The starting design is a 64-residue helical minibinder, modelled against a glycosyl transferase family 1 domain-containing protein from Malaciobacter mytili. Its third and fourth helices lie across the target's surface, while the end of its second helix and the following loop meet a short target helix.

Target sequence: MNSENKIIFFTAKNFKTSGIKEFIDIISNINYKNIQVIIAGDNKQITALKFQVSKLAIKDKILFLEDYKQLDKLYYLADIFILPTHSSAFATNILKAMFAKCAVFISSYSSAREVVDVFSTMNTPSDGSTVFKVDALLGRKEDLKLIKKQNKQAAEEFTLDKSLEKMHTLIQSV

Starting design: MTKEELEKLSNEELVDYLDKNFGFDKSPEDITDEQRDAIRDVDAERPEPVQIFLKKLKEEQENN

Computed backbone of the complex, before any changes:
């Protein structure tokens, strides 16, 4: 029975450009019932978000953490990290989530898309297929475990590749 | 600790375990795969300790 508790996580320095609206839309439309959502960010943005979602039923499943000092540890407590970013910047938060063995979803707008497989990539921040993919992972324990393991391996491989590029650059400059 | 060992703990004991291993004094790098997997496996069936831990940390943060 798919009644297990699952934790979905969002955090960003800038909520608007990182797709907080699209994140709320996703969690509001998934069918899996037993979820807890964690949203962490600065006090001003969290306070504004609380007012924005106050009329939504999903608000009862959200734990808001403002100015949380141990933010990086939250990745280790989560099952899925979703970042529907509008930014092209490399979202290092995706690597943190992958190292912590989260399933991840990131928009293709971000250069960090190169670290994830196509299943974990949103064509746009508002990609309608994401809801169904999230529901699928929440309901399929073994698939979720597999993608978590694959994500950690991918993050480790990416970090190693960057170290090798740095080493090659040093050799060329001598 | 394993999933089996954590399942034997009371809610209070498991919250204490979370505080010691995921609290302010610990680096994220100190969290092992085994600890991470075990906590998620326990939370899947027994969500209260993690919920209490997170709310407790939020309250402590607001008082600082």
């Amino acid at each position: 029975m798919n009644s297990e508790n699952k934790i979905i996580f969002f955090t960003a320095k800038n909520f608007k450009t990182s797709g907080i609206k699209e994140f709320i839309d996703i969690i509001s439309n998934i069918n899996y019932k037993n979820i807890q959502v964690i949203i962490a960010g600065d006090n001003k943005q969290i306070t504004a978000l609380k007012f924005q979602v106050s009329k939504l039923a999903i608000k009862d499943k959200i734990l808001f953490l403002e100015d949380y000092k141990q933010l990086d540890k939250l990745y280790y407590l989560a099952d899925i990290f979703i970042l529907p970013t509008h930014s092209s910047a490399f979202a290092t938060n995706i690597l943190k989530a992958m190292f912590a063995k989260c399933a991840v979803f990131i928009s293709s707008y971000s250069s960090a898309r190169e670290v994830v497989d196509v299943f974990s990539t949103m064509n746009t921040p508002s990609d309608g297929s994401t809801v169904f993919k999230v529901d699928a992972l929440l309901g399929r324990k073994e698939d979720l475990k597999l993608i978590k393991k694959q994500n950690k391996q991918a993050a480790e491989e990416f970090t190693l590749d960057k170290s090798l590029e740095k080493m090659h650059t040093l050799i060329q400059s001598v | 600790m394993t999933k089996e060992e954590l399942e034997k703990l009371s809610n209070e004991e498991l919250v204490d375990y979370l505080d010691k291993n995921f609290g302010f004094d610990k680096s994220p790098e100190d969290i092992t795969d085994e600890q991470r997997d075990a906590i998620r496996d326990v939370d899947a069936e027994r969500p209260e300790p993690v919920q209490i831990f997170l709310k407790k940390l939020k309250e402590e943060q607001e008082n600082n």

Nothing here has been measured: all structures and outcomes are computed predictions.

The binder's F22 and F53 rest against the target's L77, and its I31 and R36 against Y76. Binder residues D33, D37 and R40 form salt bridges with the target's K152, K101 and D79, respectively. The binder's A44 and P47 meet the target near its N-terminus, and L54 lies on the target's I38 and L63. Each mutant carries edits to the binder and is compared with the running best, initially the starting design.

The first mutant, F24->S + D43->Q, is predicted to bind more weakly. In the loop, F24 lies against the target's Q70 and hydrogen-bonds to it through the backbone, whereas serine only grazes the target's K73. In helix 3, glutamine trades a hydrogen bond to the target's N5 for contact with I7 and a bond to the L77 backbone. Either edit could be responsible, and neither is kept.

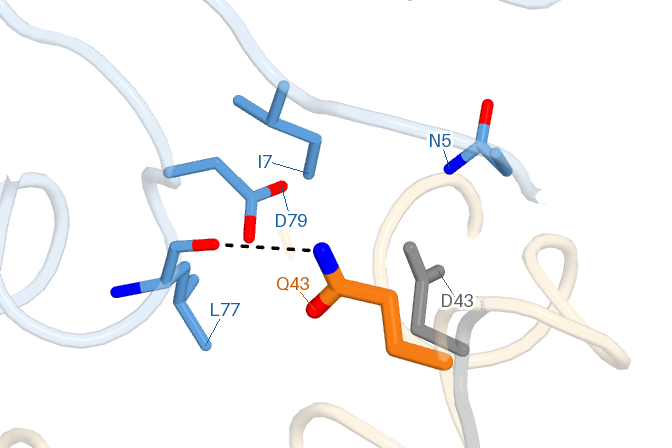
D43->Q, with the old side chain in gray, the new one in orange and the target's N5, I7, L77 and D79 in blue. Each close-up shows one of several predicted models, with close polar atoms joined by dashes; the text counts only contacts that most of the models share.

With F22->G, predicted affinity falls steeply, and the binder can no longer be placed reliably. Glycine removes the helix 2 ring that covers the target's L77, and it also favors helices poorly. Both effects could contribute. The starting design stays.

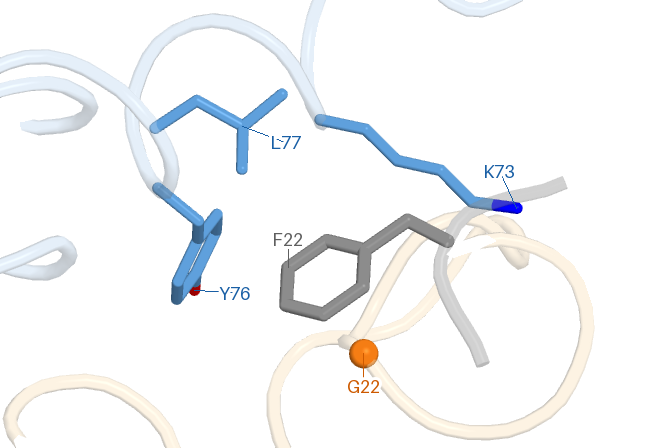
F22->G laid onto the earlier design's pose, beside the target's K73, Y76 and L77.

F24->E + E45->T improves the modelled interface and becomes the running best. Glutamate at 24 gives up phenylalanine's hold on the target's Q70, only brushing Q70 and K73, so the ring appears dispensable. Threonine at 45, in helix 3, makes no lasting contact but removes a negative charge close to the target's E4. Relief of that repulsion is a plausible benefit, though neither edit is tested alone.

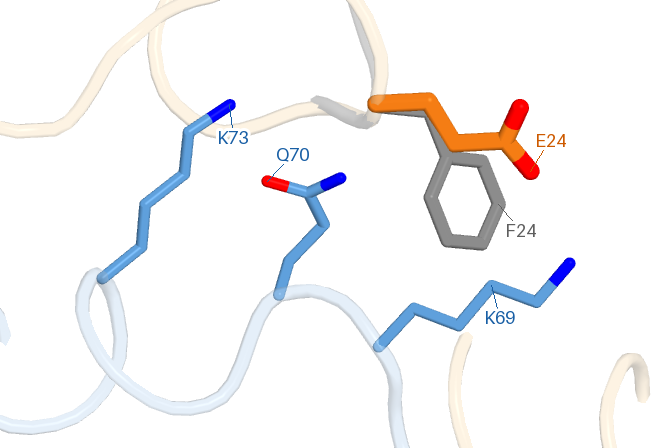
F24->E near the target's K69, Q70 and K73.

F22->M + D37->N is predicted to be severely damaging. No dependable binding position emerges. Methionine replaces the flat ring on the target's L77 with a flexible chain, and asparagine removes the helix 3 charge that pairs with the target's K101. Their costs cannot be separated, and both are dropped.

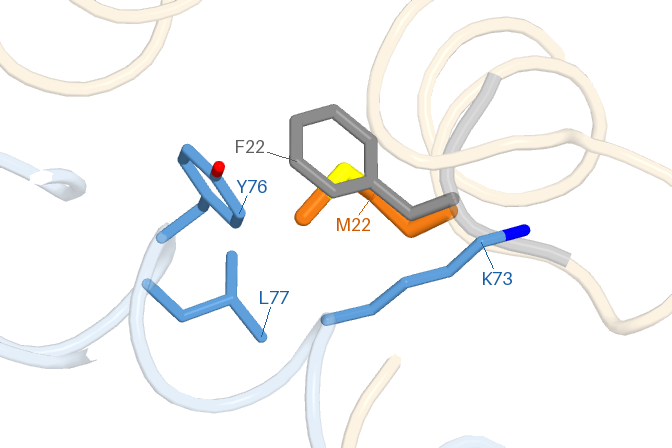
F22->M beside the target's K73, Y76 and L77.

A44->S is predicted to be tolerated, with no clear gain. Like alanine, serine at this helix 3 position touches the target's E4 and shares a backbone-to-backbone hydrogen bond with N5. That bond needs no side-chain atoms, and the added hydroxyl seems small enough to fit. The running best keeps alanine.

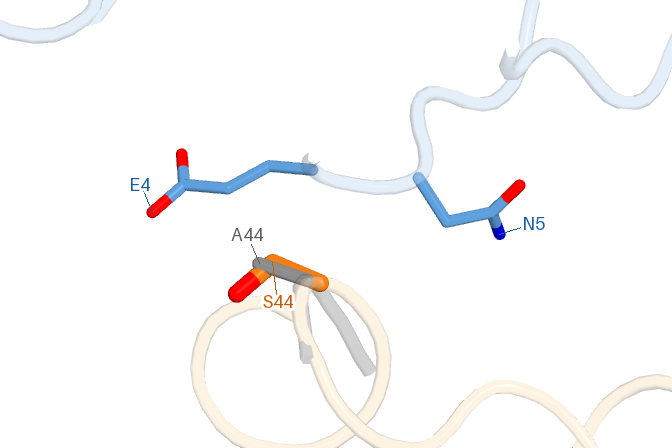
A44->S next to the target's E4 and N5.

For A44->D, the modelled interface deteriorates sharply. Aspartate gains a salt bridge with the target's K6, but puts like charge near E4 and loses the backbone bond to N5. The binder shifts, and its F22 leaves the target's L77. New salt bridges apparently do not repay that disruption, so the edit is discarded.

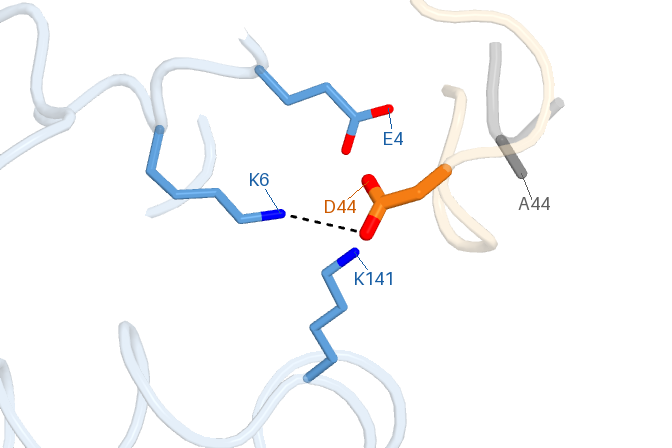
A44->D, with the old binder laid onto the new pose, near the target's E4, K6 and K141.

P47->Q is predicted to bind far more weakly and is rejected. Proline, early in helix 4, sits against the target's N5; with glutamine, the complex has no trustworthy arrangement. Proline restricts the backbone, so it may shape the start of this helix as well as supply a compact contact.

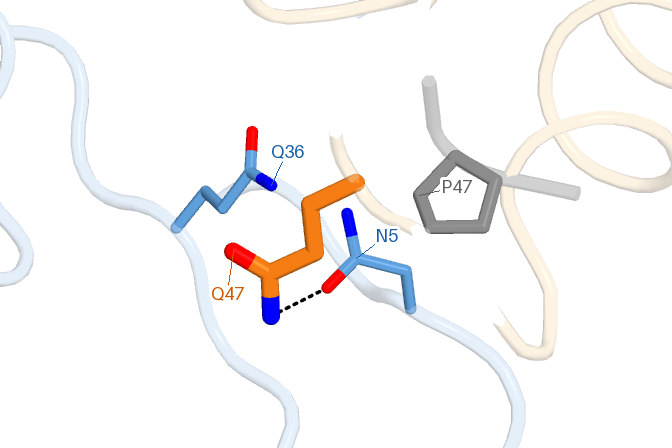
P47->Q beside the target's N5 and Q36.

Predicted affinity also drops heavily with L54->V, which is not kept. Leucine reaches from helix 4 to the target's I38 and L63, while the valine mutant's placement is uncertain. Valine is shorter and branches next to the backbone, so it probably reaches less well and supports the helix less. Hydrophobic residues are not interchangeable.

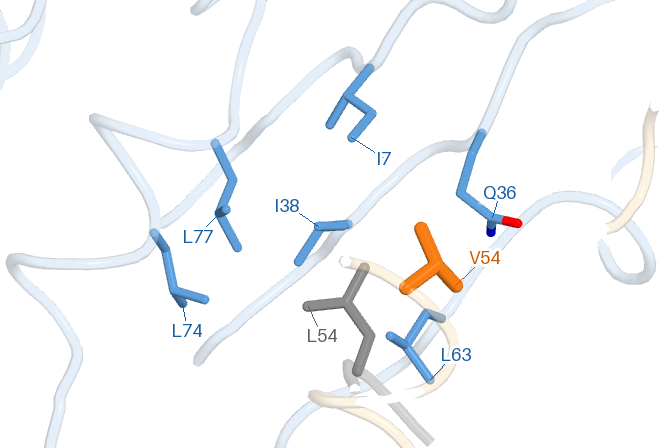
L54->V among the target's I7, Q36, I38, L63, L74 and L77.

R36->S is predicted to bind more tightly and is carried forward. Arginine in helix 3 touches the target's Y76, A100 and K101 and hydrogen-bonds to the backbone of A78, A100 and K101, but sits near the positive K148. Serine simply contacts Y76 and bonds to its backbone. The binder's R40 meanwhile leaves the target's I7 and L77 for the backbone of Y75 and Y76. Removing one arginine may ease repulsion and give the other room, so a well-connected residue can still be worth replacing.

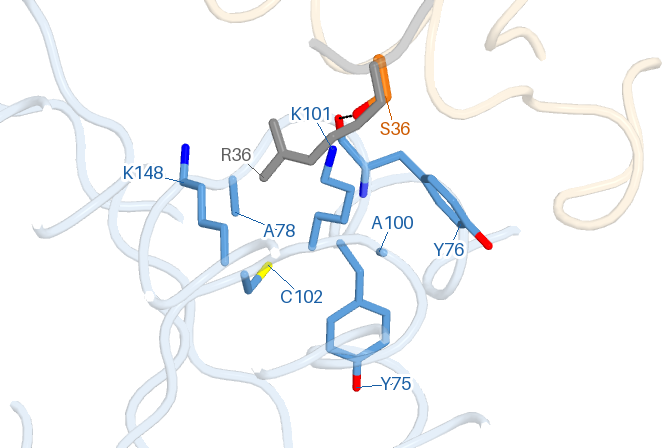
R36->S with the target's Y75, Y76, A78, A100, K101, C102 and K148.

A44->S + K55->E leaves predicted affinity essentially unchanged. Serine again preserves the contacts with the target's E4 and N5. In helix 4, glutamate settles against the target's L63, which lysine only skims. The closer contact brings no evident benefit, and the running best stands.

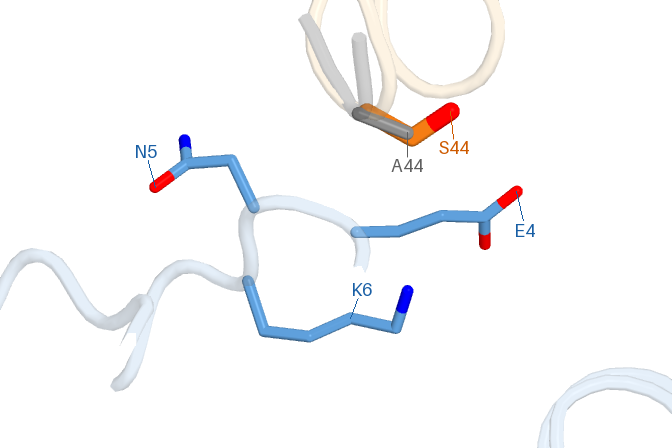
A44->S near the target's E4, N5 and K6.

With D33->M + P47->L, the modelled interface deteriorates greatly, leaving the binder's position unresolved. Methionine cannot make the salt bridge from helix 3 to the target's K152, and leucine replaces the proline against N5. The earlier glutamine result makes proline loss a suspect, but the lost charge may matter too. Neither edit is retained.

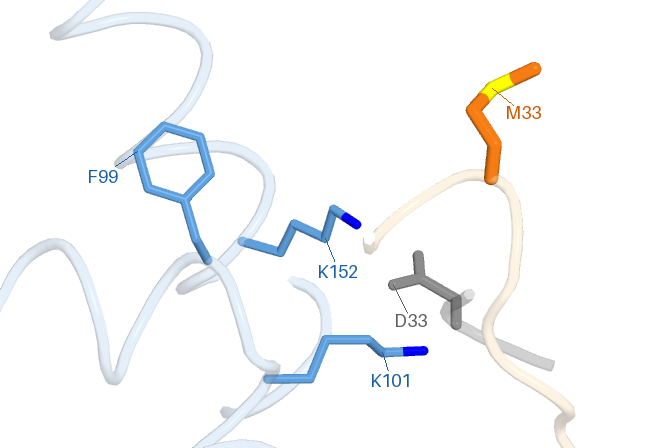
D33->M laid onto the earlier design's pose, near the target's F99, K101 and K152.

K26->Y + V50->W is predicted to be highly damaging and is set aside. The loop residue K26 bonds to the target's K73 through its backbone, and V50 in helix 4 lightly touches the target's I7. The mutant has no reliable fit to inspect. Tryptophan may be too bulky here, although tyrosine could also disturb the loop.

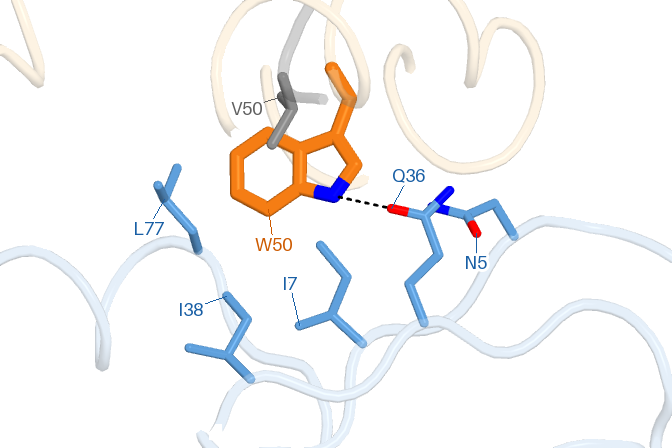
V50->W among the target's N5, I7, Q36, I38 and L77.

Under A44->G + L57->N, predicted affinity plunges, and no convincing complex forms. Glycine may loosen the backbone that bonds to the target's N5, while asparagine puts a polar group where a helix 4 leucine rests on the target's Y68. Both substitutions also tend to weaken helices. The running best is unchanged.

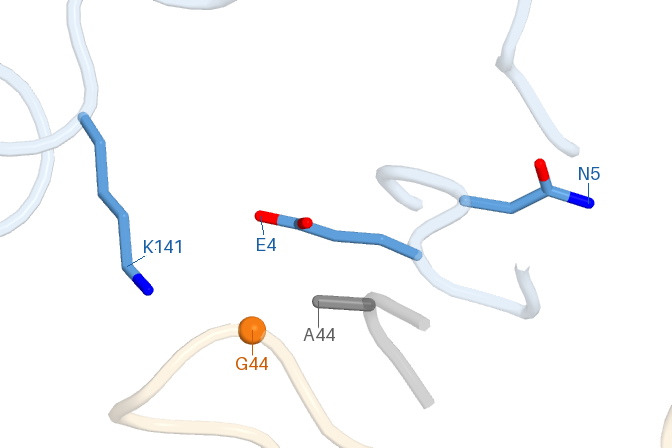
A44->G near the target's E4, N5 and K141.

D43->V + Q61->T is predicted to be advantageous and becomes the running best. Aspartate at 43 hydrogen-bonds to the target's N5; valine holds N5 through its backbone and adds nonpolar contact with I7 and L77. In helix 4, position 61 moves from the target's E66 to Q70. The whole binder shifts: its F22 and P28 gain interactions with the target's Y76, and its K3 pairs with the target's E4, while its K26 lets go of K73. Covering the hydrophobic patch is a likely benefit, but the credit belongs to the pair.

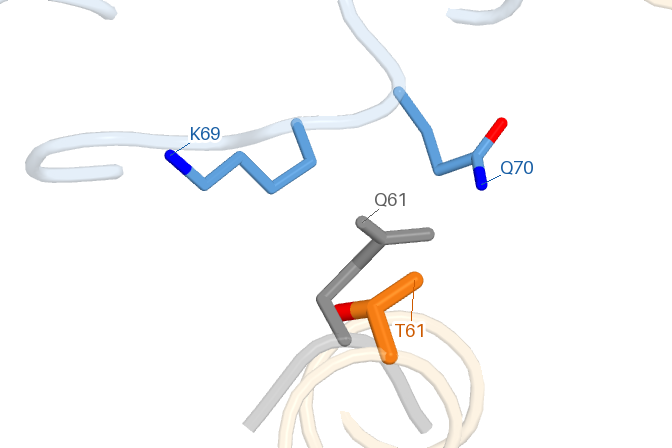
Q61->T, with the old binder laid onto the new pose, beside the target's K69 and Q70.

The mutant F22->M + A44->S is predicted to bind much more weakly and is dropped. Phenylalanine now spans the target's K73, Y76 and L77, whereas methionine retains only Y76. The binder's V50 also loses the target's L77, and its L54 loses Y68. Serine keeps alanine's contacts and was tolerated earlier, which points toward the missing ring, although serine has not been tested alone in this pose.

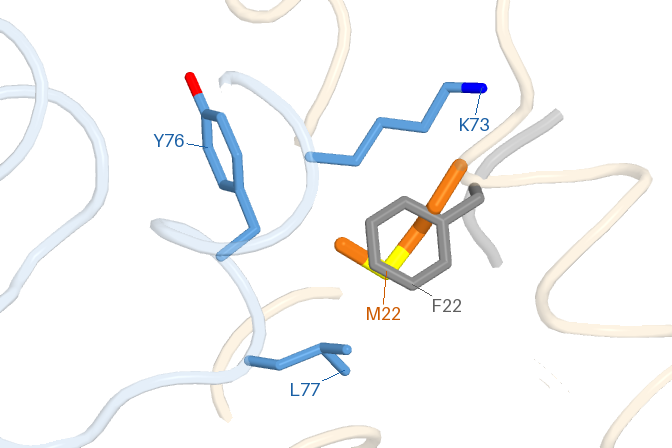
F22->M alongside the target's K73, Y76 and L77.

N21->I + A44->S lowers predicted affinity. Neither asparagine nor isoleucine at 21, in helix 2, makes sustained target contact, and position 44 keeps its partners. Yet the binder shifts, regaining backbone bonds to the target's K73 while losing the link from K3 to the target's E4 and from P28 to Y76. The edited residues' contacts do not explain the move, and the running best remains.

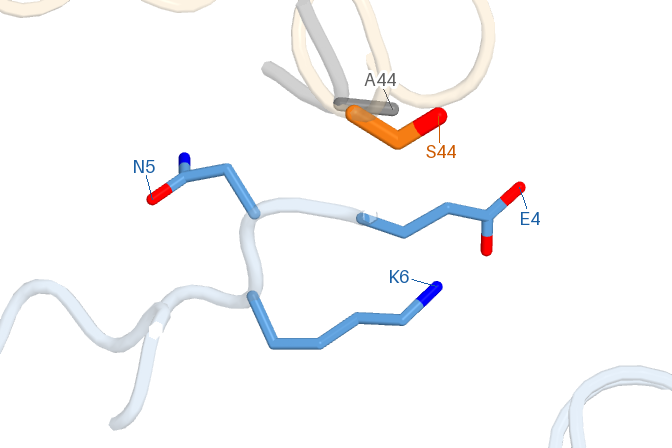
A44->S with the target's E4, N5 and K6.

For A44->S + V50->I, the modelled interface deteriorates, so neither edit is adopted. Serine behaves as before, and isoleucine touches the target's I7 and L77 just as valine does. However, the binder's L54 loses the target's Y68 and L74, and its K58 nears the like-charged K50 of the target. The extra carbon may prop helix 4 away, consistent with limited room for the tryptophan tried earlier.

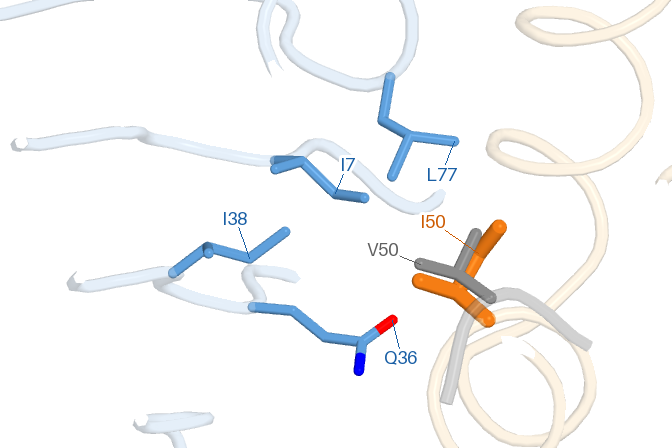
V50->I among the target's I7, Q36, I38 and L77.

I31->V + A44->S is predicted to be strongly damaging and is not retained. The shorter loop residue still touches the target's Y76, and serine keeps E4 and N5. Nevertheless the binder moves, its I39 leaving the target's L77 and its V43 losing the bond to N5. Isoleucine may help set how the loop sits, but the local contacts do not account for so large a loss.

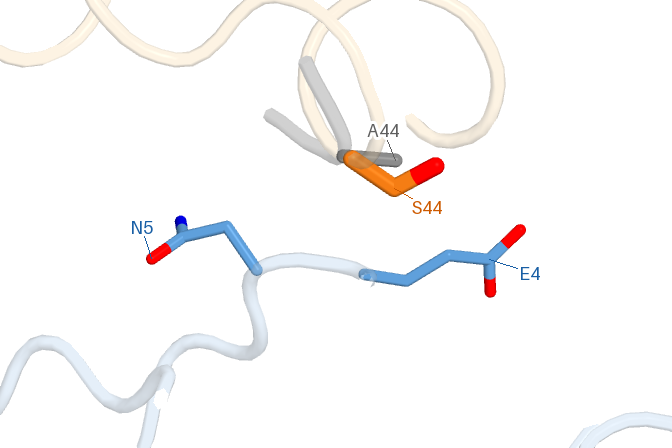
A44->S beside the target's E4 and N5.

The best design overall carries F24->E + R36->S + D43->V + E45->T + Q61->T. It is predicted to bind far more tightly than the starting design, and its interface is modelled with confidence.

Final design: MTKEELEKLSNEELVDYLDKNFGEDKSPEDITDEQSDAIRDVVATRPEPVQIFLKKLKEETENN

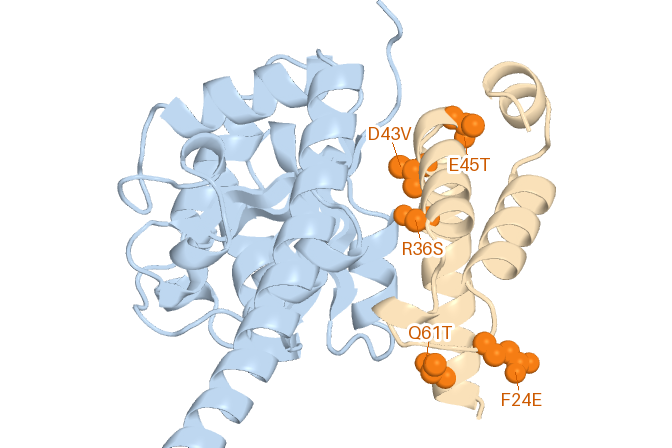
The whole final complex, with the target in pale blue, the binder in pale orange and side chains that differ from the start as orange spheres.

The predictions favor a closely fitted nonpolar cover over the target's Y76, L77 and I7. On the binder, that means an aromatic ring at 22, leucine at 54 and compact hydrophobic residues such as valine at 43 and 50, supported by I31, I39 and F53. Near the target's N-terminus, they favor proline at 47 and a small, uncharged residue at 44, preferably alanine, that preserves the backbone bond to N5.

Around this center, the favored design has a small polar residue at 36, leaving R40 to bond to the target's backbone at Y75, Y76, A78, A100 and K101. Its D33 and D37 face the target's K152 and K101, and its K3 and K58 face the target's E4 and E66, although none of these salt bridges is tested alone. The predictions argue against negative charge close to the target's E4, a second arginine near its K148, shorter side chains at binder positions 22 and 54 and, more tentatively, extra bulk at binder position 50.